Q: A phenylalanine lies on a strand of our target, a putative bacterial pterin-4-alpha-carbinolamine dehydratase, among both oily and charged residues.

The target is: MPARDALTDKQIDAALPEGWRRIQAEIGNRISREFRFANFRTAMGFIVRVGFEAEAMDHHPELFNVYDRVAVALTTHDAGDRVTETDLELARRIDALAD

The starting binder, a nanobody, is: EVQLVESGGGLVQPGGSLRLSCAASGFTFSSNWMSWVRQAPGKGLEWIGRIDDGGSLKYNPSLKSLVTISRDNSKNTLYLQMNSLRAEDTATYYCARSNGLNDLIILLFFDDRGYWGQGTTVTVSS

Backbone model:
């Protein structure tokens, strides 16, 4: 299993997949990416596939969907709402689903 | 139609103060929650704070001692007062309307059109 210790900003930046960005919100830090699809049906299919990856890792994203757009945010709650290697690994798996 | 235009950025010395403005049009300003967000060069988006339609404030705890948010509904203008500025406060500062959405949702859709201003750049340098 990937590590669940909080990463520094430098460690995150070194490993952050293309298209992902760091977010500093009141409720804690995230990495996030917005995905855009041809239509709502395709966006929903992506969301379901993300759900299967999340269950396989026992690590779950925050998902927000408006029509053909899906925003994904990742954080590790038991690391104090900080970004960990587990978040980065799930980000990579999610990117692979968007092909 | 919806426009948010930030102003007041520029070069300031460390320890200095600066007041940013955000002029709003194309929506009912007095009914909207408004937020300030910043992005330092090469860094992620950082939420600064918000003011709701009743004037209630909430701040990012790490910035709370540096900033004061206010609004003037008669002028459709949002303000950010910054004091004791440091080099690390160098960033582009954005205002955003949030319609009661929390800061995470606003940040997730940063690229989305009518909710964000174009930003004003503050440089803190000696």

Numbering is sequential along each chain, with no antibody scheme. How are the nanobody's mutants judged?

A: Each is made from the best design so far, the template, and compared with it. Structures and binding effects alike are computed, and nothing is measured.

Q: What comes of swapping aspartate 103 to isoleucine and phenylalanine 109 to tryptophan, in the CDR3 loop?

A: The starting design cannot be placed reliably on the target, so the old contacts are unknown. This mutant is a poorer predicted binder. Its placement is also uncertain, leaving the cause open.

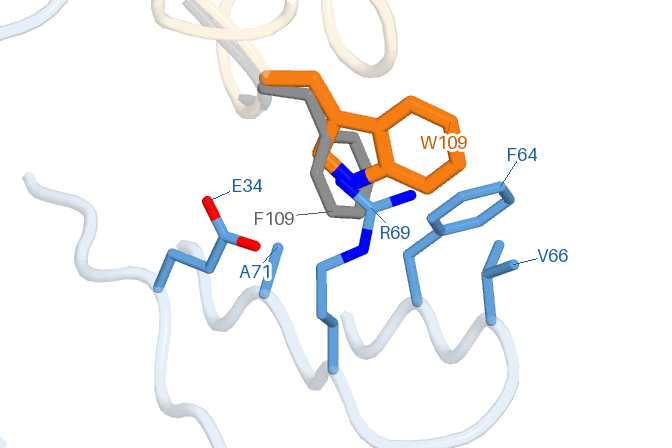
Phenylalanine 109 to tryptophan, with the old side chain gray, the new one orange, and target residues including Glu34 and Phe64 blue. Each close-up shows one of several predicted models, with close polar atoms joined by dashes; the description keeps to bonds found in a majority of the models.

Q: And isoleucine 105 to tryptophan, phenylalanine 109 to methionine and aspartate 112 to tyrosine?

A: These CDR3 residues have no known partners in the template. Predicted binding is weaker, with no dependable structure to say why.

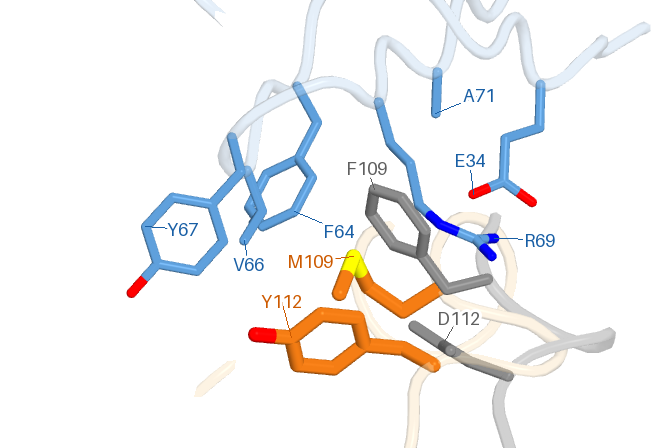
Phenylalanine 109 to methionine and aspartate 112 to tyrosine, with target Phe64, Val66 and Arg69.

Q: What about phenylalanine 109 to serine with aspartate 111 to tyrosine?

A: Again the old CDR3 contacts are unknown. The pair is predicted to diminish binding, and no trustworthy pose emerges to explain it. The starting design remains the template.

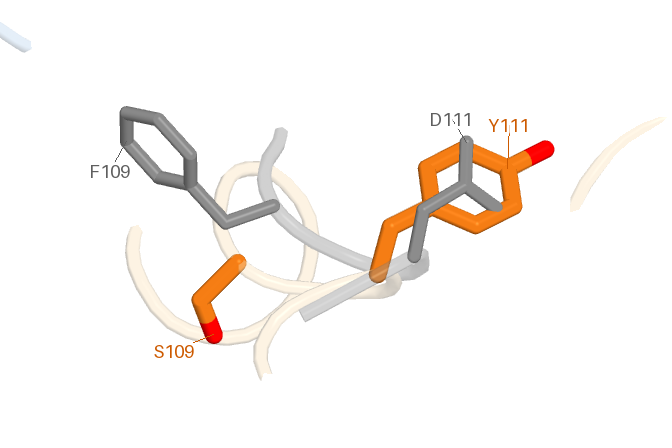
Phenylalanine 109 to serine and aspartate 111 to tyrosine, with the old binder laid onto the new pose.

Q: Serine 56 to threonine in CDR2, with aspartate 103 to leucine in CDR3?

A: Neither old residue has an assignable contact. Predicted affinity is higher, and this becomes the template. Neither new side chain touches the target consistently, so direct contacts don't explain the gain.

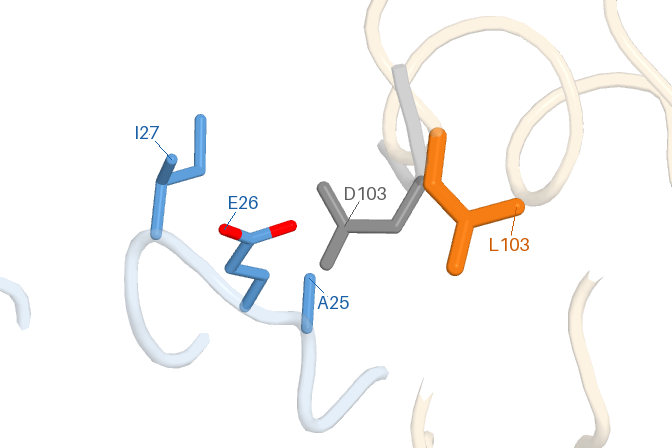
Aspartate 103 to leucine, with target Ala25, Glu26 and Ile27.

Q: How about isoleucine 106 to alanine, glycine 114 to aspartate and tyrosine 115 to glutamine?

A: All lie in CDR3 without a lasting hold on the target. The mutant is a far better predicted binder, and all three swaps carry forward. The new residues make no steady contact either, but binder Asp111 gains a salt bridge to target Arg21, while binder Leu107 leaves target Ala25. The loop may be settling into a more favorable position.

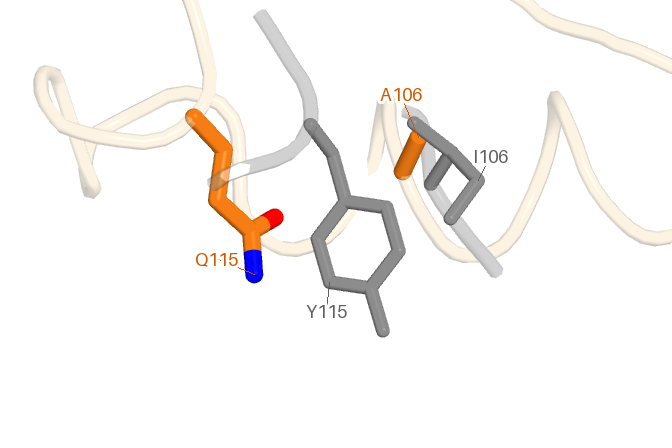
Tyrosine 115 to glutamine and isoleucine 106 to alanine, with no target residue near enough to draw.

Q: Arginine 50 to asparagine, glycine 100 to alanine and isoleucine 105 to lysine?

A: Arg50 in CDR2 lies against target Glu26 and forms a salt bridge with it. In CDR3, Gly100 grazes that glutamate, and Ile105 rests on the target's strand phenylalanine, Phe64. Predicted binding is much weaker, and the pose becomes uncertain. A charged lysine may suit that oily contact badly, though any of the swaps could contribute.

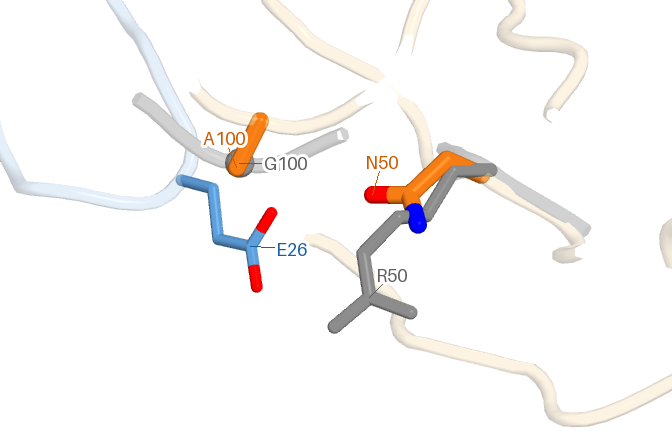
Arginine 50 to asparagine and glycine 100 to alanine, with target Glu26.

Q: What of lysine 58 to tyrosine, leucine 101 to isoleucine and leucine 108 to isoleucine?

A: Lys58 in CDR2 leans on target Glu26 and pairs with its charge. In CDR3, Leu101 brushes target Ile27, and Leu108 covers target Phe64, Ala71 and Ala73. Predicted affinity is far lower, with no reliable placement. Losing the charge pair may matter, as may isoleucine's branching closer to the backbone.

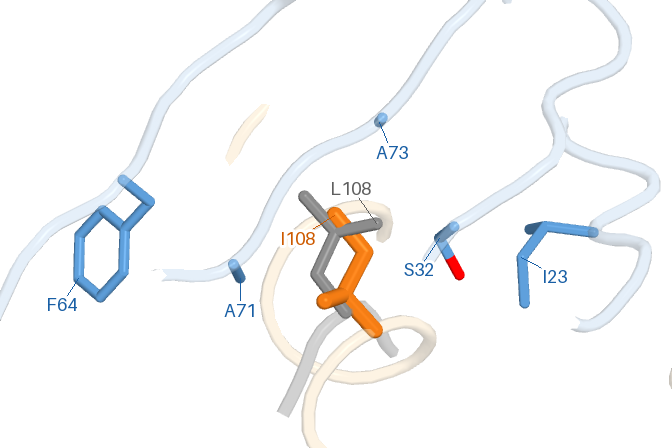
Leucine 108 to isoleucine, with target Phe64, Ala71 and Ala73.

Q: Aspartate 53 to asparagine, isoleucine 105 to alanine and aspartate 111 to asparagine?

A: Asp53 in CDR2 has no regular partner, Ile105 meets target Phe64, and Asp111 bridges to target Arg21 while close to the like-charged target Glu34. These swaps are predicted to diminish binding greatly. Ala105 still reaches the phenylalanine, but Asn111 holds nothing steadily. The salt bridge plausibly outweighs the nearby repulsion, although alanine also offers less oily surface.

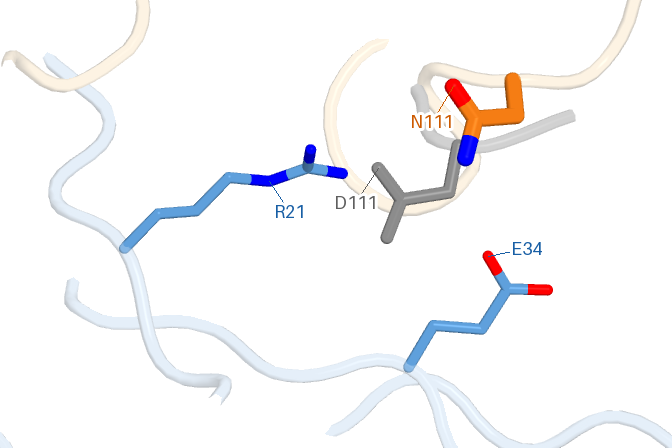
Aspartate 111 to asparagine, with target Arg21 and Glu34.

Q: Suppose lysine 58 to tyrosine comes with leucine 108 to histidine and aspartate 112 to glutamate?

A: Lys58 pairs with target Glu26, Leu108 sits on the target's Phe64 patch, and Asp112 pairs with target Arg69. This is a much poorer predicted binder, lacking a credible pose. Glutamate keeps the charge, so the missing lysine and a polar histidine on an oily patch seem likelier causes.

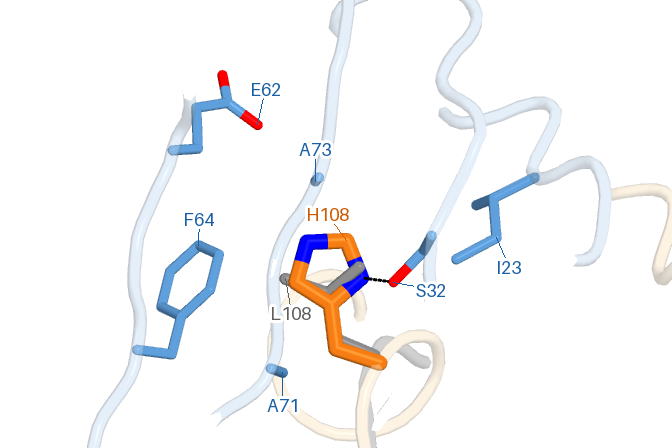
Leucine 108 to histidine, with target Glu62, Phe64, Ala71 and Ala73.

Q: Alanine 106 to isoleucine, arginine 113 to lysine and aspartate 114 to glycine?

A: None of these CDR3 residues stays in touch with the target. Predicted binding is far weaker. Their replacements find no steady partners, but binder Leu107 returns to target Ala25. Two swaps undo earlier ones, suggesting that Ala106, Asp114 or both help indirectly through loop shape.

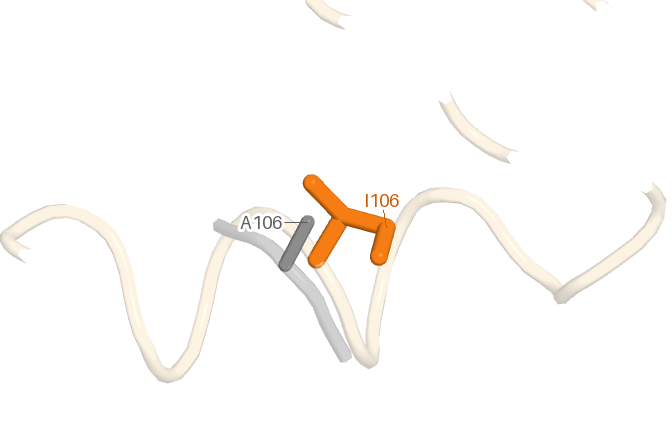
Alanine 106 to isoleucine, with no target residue within drawing range.

Q: And serine 31 to aspartate in CDR1, with asparagine 99 to aspartate in CDR3?

A: Neither has a persistent target contact in this template. Predicted affinity is lower. The aspartates gain none, so the contacts leave this unexplained.

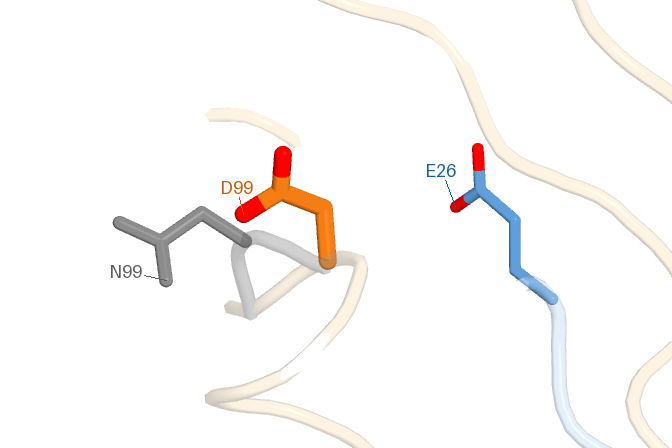
Asparagine 99 to aspartate, with target Glu26.

Q: What happens with glycine 100 to threonine, leucine 104 to isoleucine and phenylalanine 110 to glutamate?

A: Within CDR3, Gly100 skims target Glu26, Leu104 presses on target Ile27, and Phe110 just reaches target Arg21. The mutant is a far poorer predicted binder and cannot be placed with confidence. Threonine may restrict a backbone that needs glycine's freedom, or the other swaps may disturb oily packing.

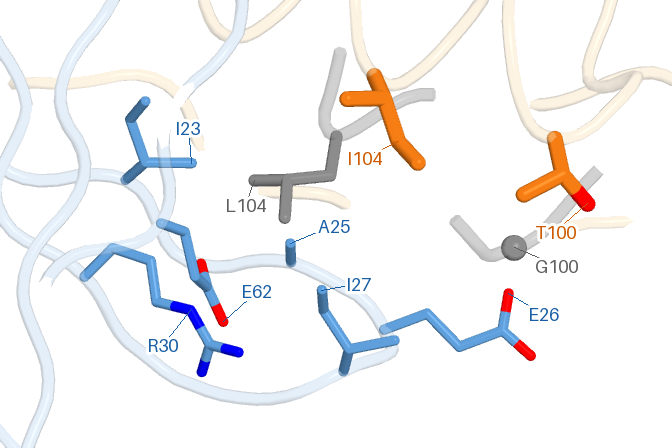
Leucine 104 to isoleucine and glycine 100 to threonine, with target Glu26, Ile27 and Arg30.

Q: Lysine 58 to arginine, isoleucine 105 to tryptophan and phenylalanine 109 to threonine?

A: Lys58 lies along target Glu26, Ile105 touches target Phe64, and Phe109 spans target Glu34, Phe64, Val66 and Ala71. Predicted affinity is much lower. Arg58 keeps the salt bridge but loses the packing, and Thr109 retains only target Glu34. Binder Leu45 also leaves target Arg21. Trp105 reaches target Phe64 and Val66, binder Leu104 gains that phenylalanine, and binder Asp111 escapes target Glu34, yet these gains apparently cannot offset the losses, including the ring at 109.

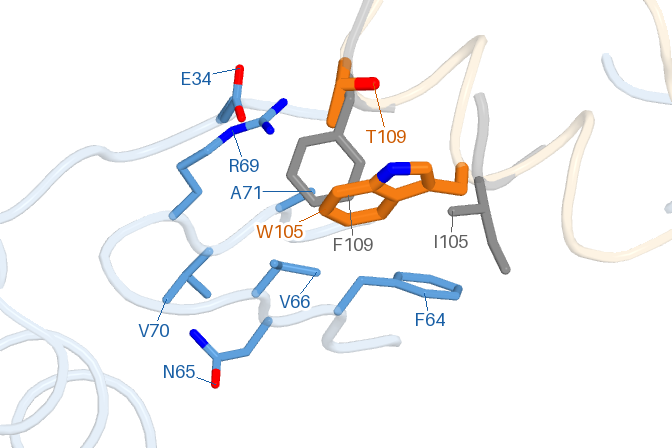
Phenylalanine 109 to threonine and isoleucine 105 to tryptophan, with target Glu34, Phe64, Val66 and Ala71.

Q: How do glycine 100 to histidine, leucine 107 to phenylalanine and phenylalanine 110 to tyrosine fare?

A: Gly100 and Phe110 lightly touch target Glu26 and Arg21 respectively, while Leu107 nestles against target Ile23. The combination is predicted to diminish binding sharply, and the pose is unresolved. Every swap adds bulk, so crowding is a reasonable guess.

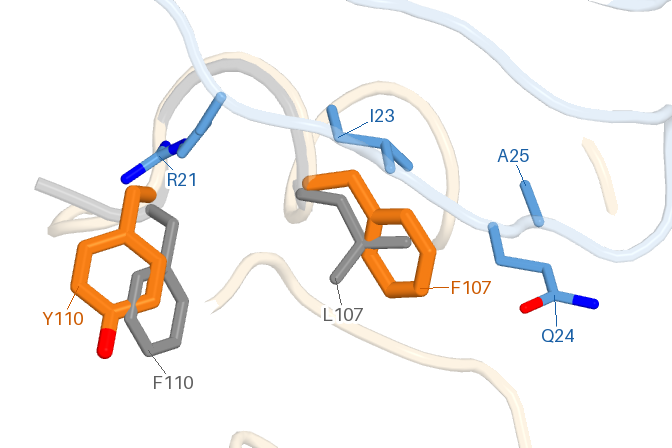
Leucine 107 to phenylalanine and phenylalanine 110 to tyrosine, with target Arg21 and Ile23.

Q: Phenylalanine 29 to isoleucine, aspartate 111 to glycine and aspartate 112 to glycine?

A: Phe29 in CDR1 has no stable target partner, while the aspartates pair with target Arg21 and Arg69. Predicted binding is much weaker, without a dependable pose. Glycines cannot form either salt bridge and probably loosen the loop too.

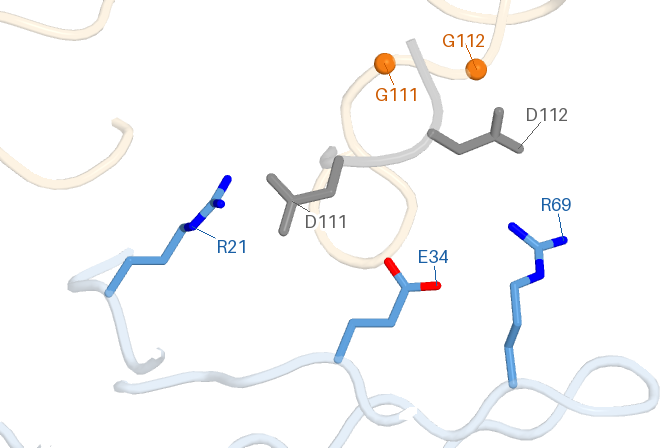
Aspartates 111 and 112 to glycine, with the mutant laid onto the template's pose beside target Arg21, Glu34 and Arg69.

Q: Tryptophan 33 to threonine, arginine 50 to serine and leucine 57 to threonine?

A: Trp33 in CDR1 and Leu57 in CDR2 lack steady target contacts, while Arg50 packs and pairs with target Glu26. These swaps are predicted to boost binding, and the mutant becomes the template. Ser50 only grazes the glutamate, and neither threonine finds a lasting partner. That salt bridge thus appears dispensable here, perhaps because binder Lys58 supplies another. Reduced bulk may help, but no single swap can take the credit.

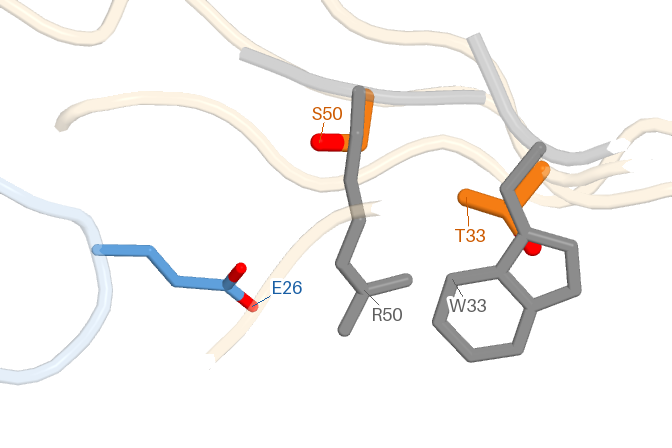
Arginine 50 to serine and tryptophan 33 to threonine, with target Glu26.

Q: What about serine 50 to histidine, phenylalanine 110 to serine and aspartate 112 to tyrosine?

A: Ser50 brushes target Glu26, Phe110 now rests against target Arg21, and Asp112 bridges to target Arg69. Predicted affinity is far lower, and placement becomes unreliable. Removing both a ring and a negative charge from beside the target's arginines may account for it.

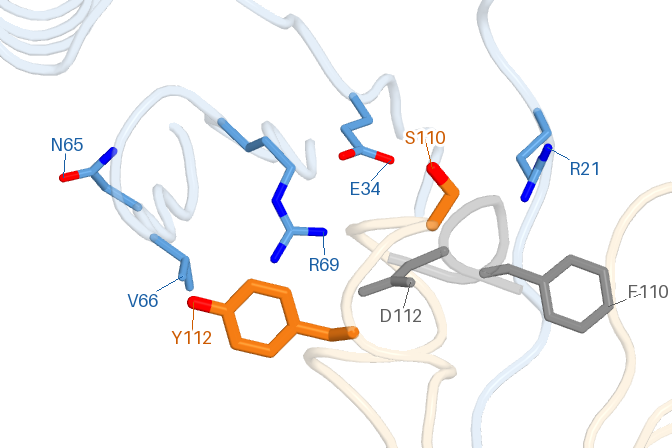
Aspartate 112 to tyrosine and phenylalanine 110 to serine, with the mutant laid onto the template's pose beside target Arg21 and Arg69.

Q: Which design is best overall?

A: The template carrying Thr33, Ser50, Thr56, Thr57, Leu103, Ala106, Asp114 and Gln115. It is a far better predicted binder than the start, with a confidently modelled interface.

Its sequence is: EVQLVESGGGLVQPGGSLRLSCAASGFTFSSNTMSWVRQAPGKGLEWIGSIDDGGTTKYNPSLKSLVTISRDNSKNTLYLQMNSLRAEDTATYYCARSNGLNLLIALLFFDDRDQWGQGTTVTVSS

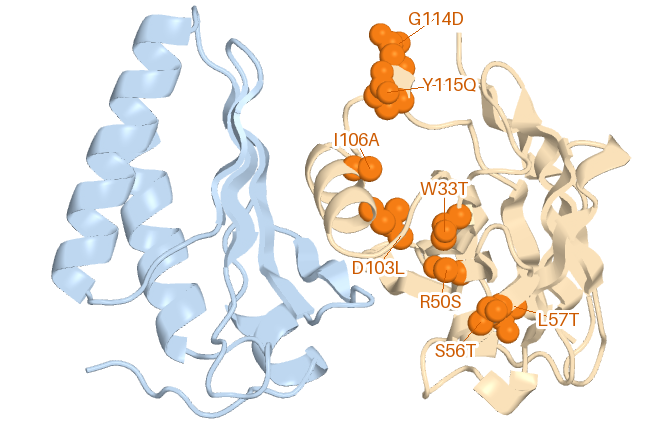
The whole final complex, with the target pale blue, the binder pale orange, and side chains that differ from the start as orange spheres.

Q: So what does this target want from a binder?

A: The predictions favor an oily CDR3 flanked by matching charges. Binder Ile105, Leu108 and Phe109 gather on target Phe64, with the latter two also covering target Ala71. Binder Leu101 and Leu104 meet target Ile27, and binder Leu107 meets target Ile23. Around them, binder aspartates 111 and 112 pair with target Arg21 and Arg69, the ring of binder Phe110 lies on target Arg21, and binder Lys58 pairs with target Glu26, which binder Asn99 and Gly100 also engage.

The framework contributes too, though no swap tests it. Binder Leu45 makes backbone hydrogen bonds with target Arg22 and Gln24, and binder Trp47 does so with the latter.

Because the swaps come in groups, each position's needs remain inferences. The predictions favor keeping those oily side chains, both aspartates, Lys58 and a glycine at 100. They disfavor polar or smaller residues over target Phe64 and added bulk along the contacting loop. The predicted gains come mostly from swaps outside the direct contacts, with this core left intact.